Student: The target is a cysteine-rich VLP domain-containing protein from Bacillota.

Target sequence: MTQRVCKRCLLRELDGTYFQSIYEYIQNLPPQWKADQETYAHRLALCKACGHLVNGMCELCGCFVEVRAAKINQHCAETAQRW

Starting binder: SLRREAREFIRSMKKLRKKMPGARDMIQQDISIIERVISKPESEYNKEQLSDTLEIWSKIISMLNN

Predicted starting complex, target first:
Amino acid sequence: MTQRVCKRCLLRELDGTYFQSIYEYIQNLPPQWKADQETYAHRLALCKACGHLVNGMCELCGCFVEVRAAKINQHCAETAQRW
Amino acid sequence: SLRREAREFIRSMKKLRKKMPGARDMIQQDISIIERVISKPESEYNKEQLSDTLEIWSKIISMLNN
Repeated sequence: MTQRVCKRCLLRELDGTYFQSIYEYIQNLPPQWKADQETYAHRLALCKACGHLVNGMCELCGCFVEVRAAKINQHCAETAQRW
Repeated sequence: SLRREAREFIRSMKKLRKKMPGARDMIQQDISIIERVISKPESEYNKEQLSDTLEIWSKIISMLNN
């Protein structure tokens, strides 16, 4: 199956074969670093609506937004900090 | 340096791109994003964000090169 560039797609919306290690990484984050479920869902919704999301990655910083948003003490890479 | 580490991973991503023609366009877009990030002075990097990305890509490359 051919994967093509998908703007405004989270990793979970892509073929997951390439990204299983990312979900394992998120699952294994120390609990004190993890955002609560409401914060995480809110952050992902903002990234999903953001024009910088490409293939689950923020084009401003090159990070997978699902990973970054899962860390409670992180913030959006944009200067305006959408979150 | 973090820039040097990023360039090493870009080389590995380019090799992965050749091995996985079905993911070529996706991998190329990810390469382009990282190249754009490191084209700026290191004082403008978000070093934590870039380091997290490289760590994740290292895991992806290792799994796919297995």

Tutor: All structures and binding changes here come from computational prediction, not laboratory measurement.

Student: What do Q29K and D30Q do? In binder helix 2, Gln29 rests against target Val5 and Val54, while Asp30 grazes target Asn55 and Met57.

Tutor: They are predicted to improve binding, and this variant becomes the parent. Lys29 keeps target Val54, and Gln30 settles against target Met57. The binder also shifts, gaining helix 3 contacts with target Ser21, Tyr25 and Phe64 while losing others, so the benefit may come from the overall fit.

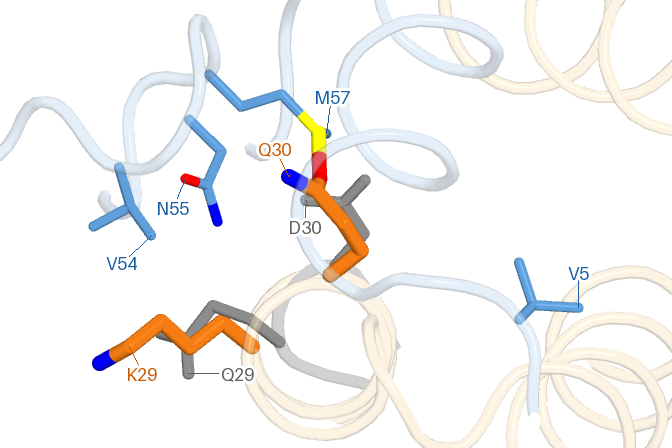
Q29K and D30Q, with old side chains gray, new ones orange, and target Val5, Val54, Asn55 and Met57 blue. In every panel, a dashed line is a polar contact in that particular model; the discussion ignores those that don't recur across predictions.

Student: And P21Y with M63L? The binder's loop residue Pro21 has no consistent partner, and Met63 in helix 3 touches target Thr17.

Tutor: Predicted affinity decreases sharply, so the parent stays. No reliable bound arrangement emerges. Proline may help shape the loop, but this pair alone cannot assign blame.

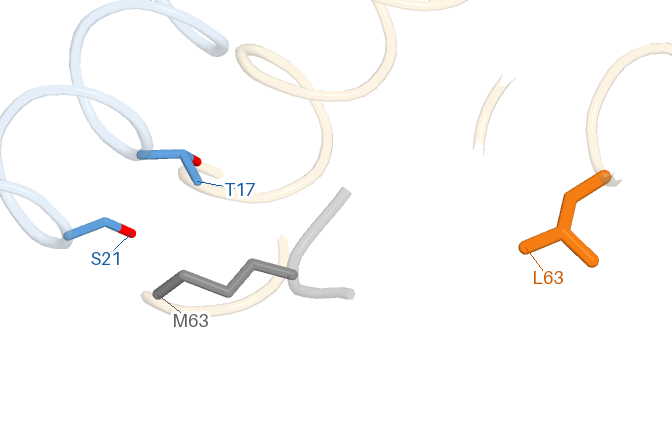
M63L overlaid on the parent's pose, near target Thr17 and Ser21.

Student: What about K29F and I60N? Lys29 touches target Val54, and Ile60 in helix 3 lies against target Thr17, Tyr18 and Ser21.

Tutor: The pair is computed to be unfavorable and is dropped. Its placement is uncertain, but a polar asparagine plausibly covers the target's Tyr18 ring less well than isoleucine does.

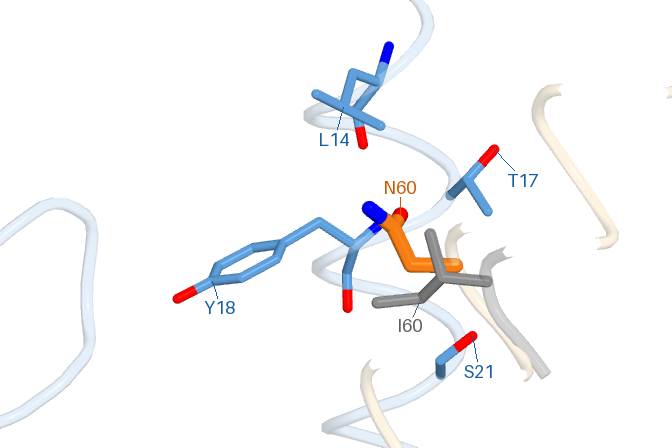
I60N overlaid on the parent's pose, with target Leu14, Thr17, Tyr18 and Ser21.

Student: How do E55I and K59Q fare? In helix 3, Glu55 leans on target Tyr25, while Lys59 brushes target Ser21 and Tyr25.

Tutor: The modelled interaction gets stronger, and both substitutions carry forward. Ile55 still meets target Tyr25, and Gln59 only skims target Ser21. A hydrophobic side chain probably suits the aromatic ring better than a carboxylate, though either substitution could contribute.

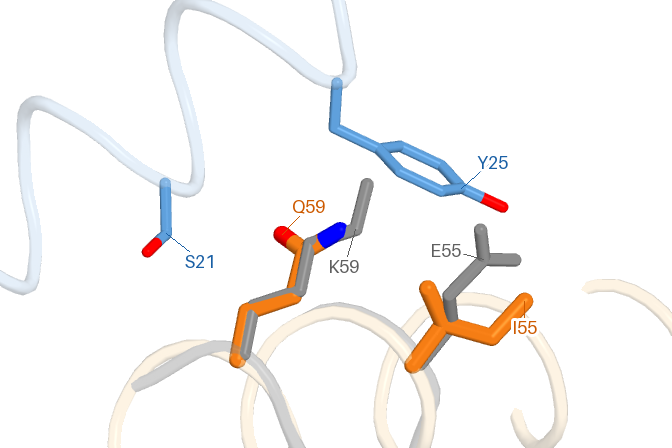
E55I and K59Q beside target Ser21 and Tyr25.

Student: What happens with D52K and I56Y in the same helix? Asp52 hydrogen-bonds to target Tyr25, touches target Val67 and forms a salt bridge with target Lys71. Ile56 sits among target Ser21, Tyr25 and Phe64.

Tutor: They are predicted to be strongly deleterious, and neither is kept. The complex is too uncertain to read contacts from. Lysine would put a positive charge beside target Lys71, and tyrosine may be too large for the space between the target's rings.

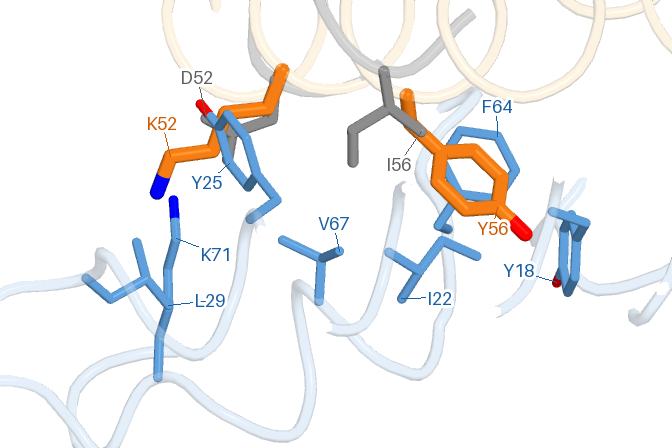
D52K and I56Y overlaid on the parent's pose, with target Ile22, Tyr25, Phe64 and Lys71.

Student: And I33Y with W57V? Ile33 in helix 2 contacts target Val54, Met57 and Glu59, and Trp57 in helix 3 meets target Phe64.

Tutor: Predicted affinity decreases greatly, leaving the parent in place. The binder finds no dependable position. Tyrosine could crowd one site, while valine could leave a gap where the broad tryptophan ring sits.

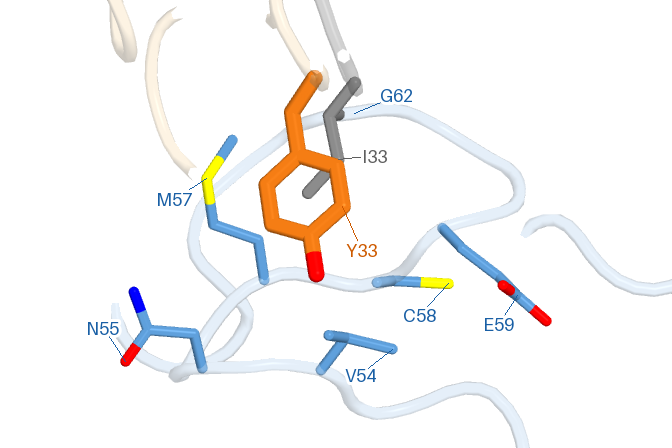
I33Y among target Val54, Met57 and Glu59.

Student: What of D25N and D52L? Asp25 in helix 2 has no regular target contact, whereas Asp52 bonds with target Tyr25 and Lys71.

Tutor: This variant is computed to be highly unfavorable and is set aside, with no trustworthy model of its interface. Leucine resembles aspartate in shape but can supply neither the hydrogen bond nor the salt bridge, which is the likeliest cost.

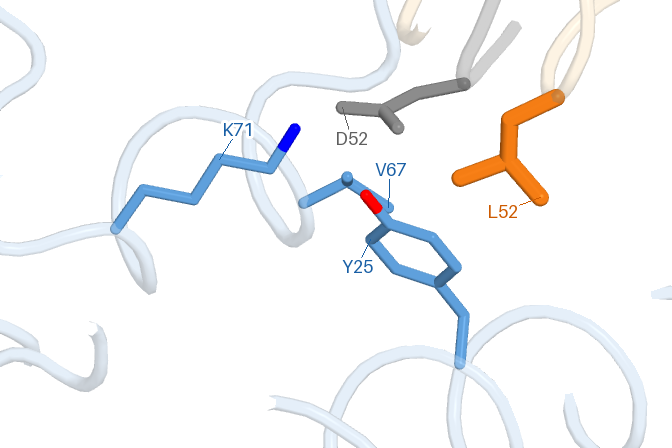
D52L beside target Tyr25, Val67 and Lys71.

Student: How about Q49W with W57T? Gln49 in helix 3 touches target Arg68 and hydrogen-bonds to target Gln74, and Trp57 lies on target Phe64.

Tutor: They are predicted to impair binding severely, so the parent stands. The bound geometry is unresolved. Both a bulky ring at a polar site and the loss of an aromatic partner for target Phe64 could hurt.

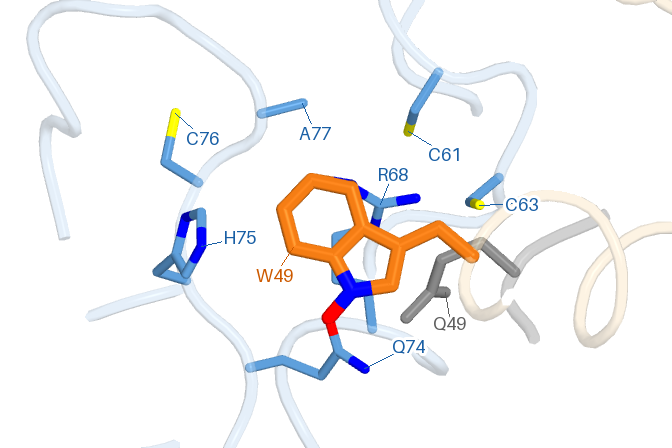
Q49W near target Cys61, Cys63, Arg68 and Gln74.

Student: And D52N with I60K? Asp52 pairs with target Tyr25 and Lys71, and Ile60 covers target Thr17, Tyr18 and Ser21.

Tutor: The modelled interaction gets much weaker, and the variant is discarded. Without a credible complex, I can only infer that neutral asparagine forfeits the salt bridge and that lysine brings charge to a site suited to hydrocarbon.

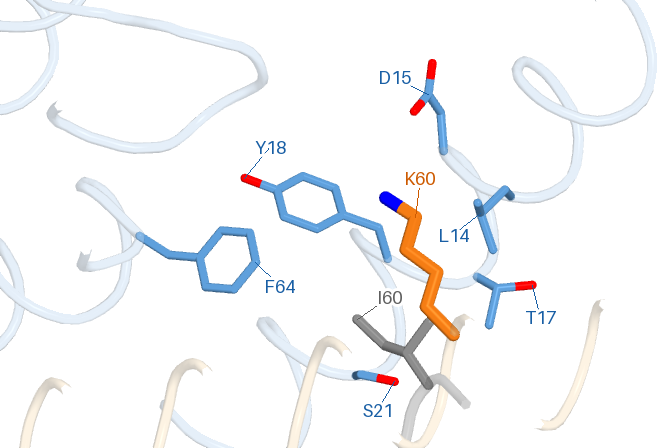
I60K among target Leu14, Thr17, Tyr18 and Ser21.

Student: What do M26F and T53M do? Met26 in helix 2 touches target Leu11, Leu14 and Asn55. Thr53 in helix 3 hydrogen-bonds to the backbone of target Gly62 and touches target Phe64.

Tutor: They are predicted to be very deleterious and are not retained. The docking is uncertain, but methionine lacks threonine's hydroxyl for that backbone bond, and a rigid phenylalanine may fit poorly at position 26.

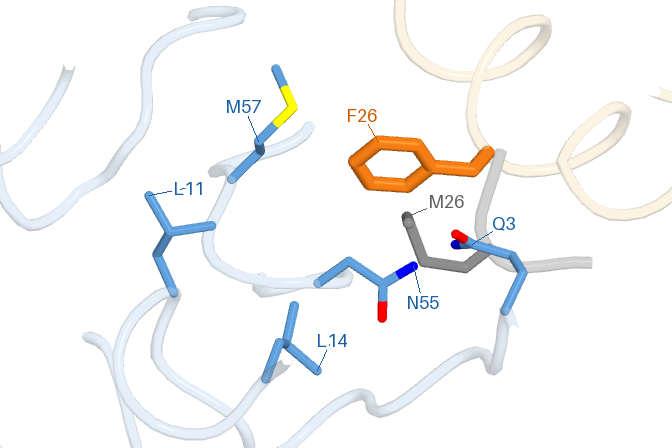
M26F near target Leu11, Leu14 and Asn55.

Student: What about D52V with I56Y? Asp52 links target Tyr25 and Lys71, and Ile56 nestles against target Ser21, Tyr25 and Phe64.

Tutor: Predicted affinity decreases steeply, and the parent is unchanged. Again no clear binding mode appears. Valine removes the negative charge without reversing it, but the tyrosine could also account for the loss.

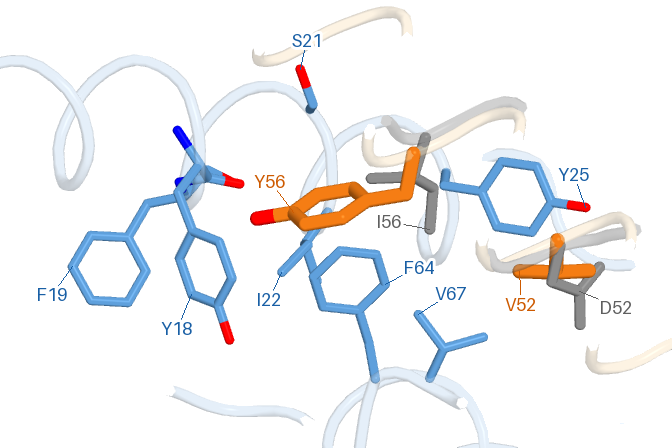
D52V and I56Y overlaid on the parent's pose, with target Ser21, Tyr25, Phe64 and Val67.

Student: And M26I with M63N? Met26 contacts target Leu11, Leu14 and Asn55, and Met63 contacts target Thr17.

Tutor: The pair is predicted to be roughly neutral, so the parent remains. Ile26 keeps target Asn55 and trades the leucines for target Glu13. Asn63 still reaches target Thr17, though binder Ile60 no longer does. Both substituted positions seem to allow some variation.

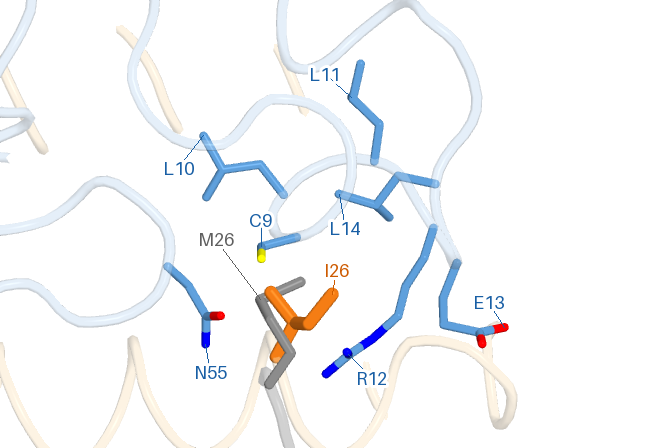
M26I beside target Leu11, Glu13, Leu14 and Asn55.

Student: How do F9V and Q30D fare? Phe9 in helix 1 has no lasting target contact. Gln30 hydrogen-bonds to the backbone of target Asn55 and touches target Met57.

Tutor: Predicted affinity increases, making this the parent. The restored Asp30 keeps target Met57 and hydrogen-bonds to target Tyr18 and Asn55, and the backbone of binder Met26 gains a bond to that asparagine. This network probably helps, although Val9, still off the interface, could act indirectly. Aspartate only grazes this site in the starting design, so its contacts appear to depend on context.

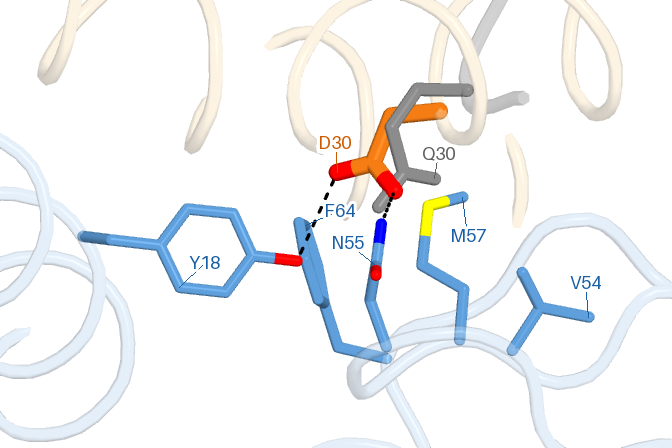
Q30D with target Tyr18, Asn55 and Met57.

Student: What about I33T and E48W? Ile33 lies across target Val54, Met57 and Glu59. Glu48 in helix 3 forms a salt bridge with target Lys71 and a hydrogen bond with target Gln74.

Tutor: The combination is computed to be strongly unfavorable and is dropped. Its contacts cannot be assigned reliably, but threonine offers less hydrophobic surface and tryptophan cannot form the salt bridge. Either may matter.

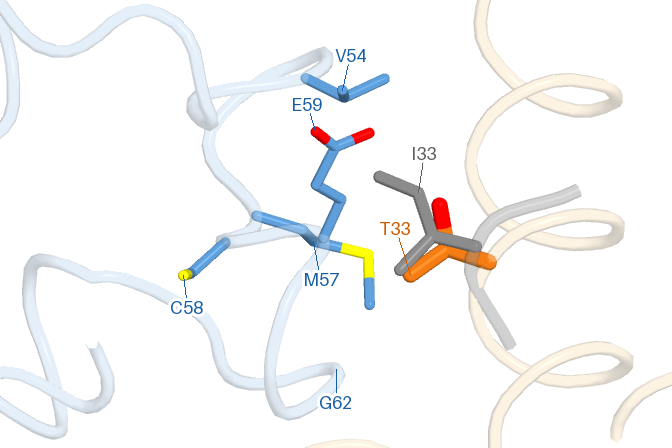
I33T near target Val54, Met57 and Glu59.

Student: And K40R with M63L? Lys40 sits in a binder loop without a steady partner, and Met63 touches target Thr17.

Tutor: They are predicted to be beneficial, and both join the parent. Leu63 keeps target Thr17, Arg40 stays free of the target, and binder Arg36 loses its salt bridge to target Glu59, so the contacts do not explain the gain. The result does suggest that P21Y is the trouble in the earlier pairing with M63L.

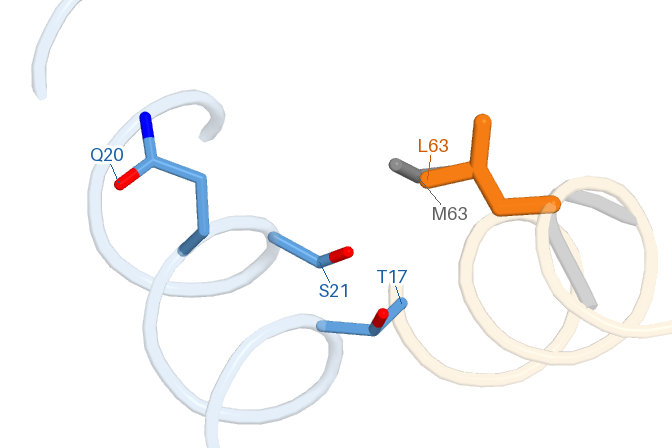
M63L beside target Thr17, Gln20 and Ser21.

Student: What happens with D30N and Q49I? Asp30 hydrogen-bonds to target Tyr18 and Asn55. Gln49 touches target Cys63 and hydrogen-bonds to target Arg68 and Gln74.

Tutor: The modelled interaction gets far weaker, so the parent is kept. Asn30 retains the bond to target Tyr18 but not to target Asn55, which also loses its bond to the binder's Met26 backbone. Ile49 touches the same neighbors without hydrogen bonding. Binder Asn46 and Glu48 gain bonds to target Gln74, apparently too little to compensate.

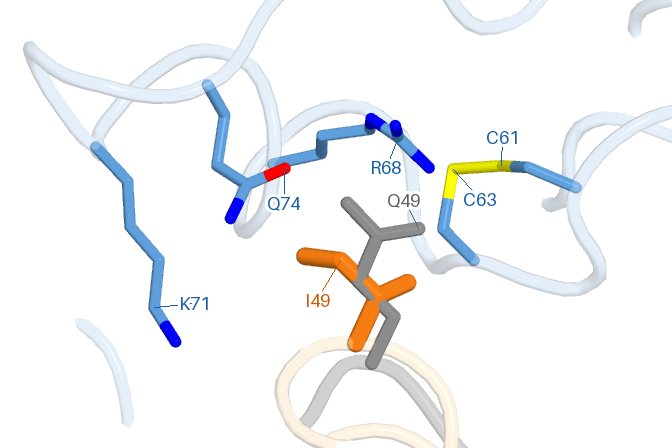
Q49I among target Cys63, Arg68 and Gln74.

Student: Which design is best overall?

Tutor: The one carrying F9V, Q29K, K40R, E55I, K59Q and M63L, with Asp30 restored. Its predicted binding is much stronger than that of the starting design.

Final binder: SLRREAREVIRSMKKLRKKMPGARDMIQKDISIIERVISRPESEYNKEQLSDTLIIWSQIISLLNN

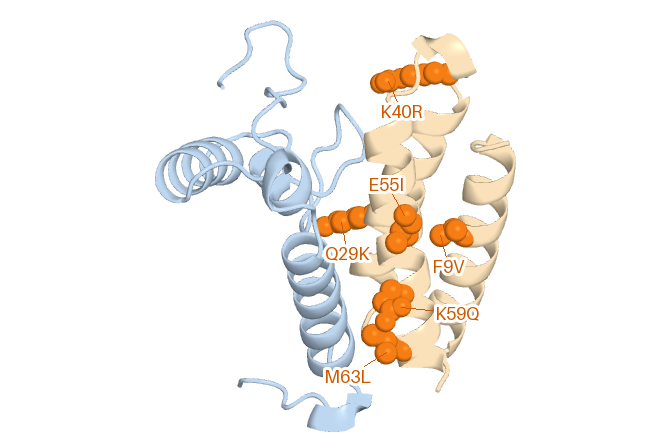
The final complex, with the target pale blue, the binder pale orange and side chains that differ from the start as orange spheres.

Student: So what does this target want from a binder?

Tutor: The predictions favor a hydrophobic face on helices 2 and 3. Binder Ile33 covers target Val54 and Met57, while binder Ile55, Ile56, Trp57 and Ile60 cover the aromatic patch of target Tyr18, Tyr25 and Phe64.

They also favor specific polar partners: Asp30 for target Tyr18 and Asn55, Glu48 and Asp52 for target Lys71, Gln49 for target Arg68 and Gln74, and Thr53 for the backbone of target Gly62.

Because the substitutions come in pairs, individual roles remain inferences. Still, the predictions argue against removing those polar groups, putting large rings at binder positions 26, 33 or 56, making 33 or 60 polar, shrinking Trp57, or replacing the loop's Pro21 with tyrosine.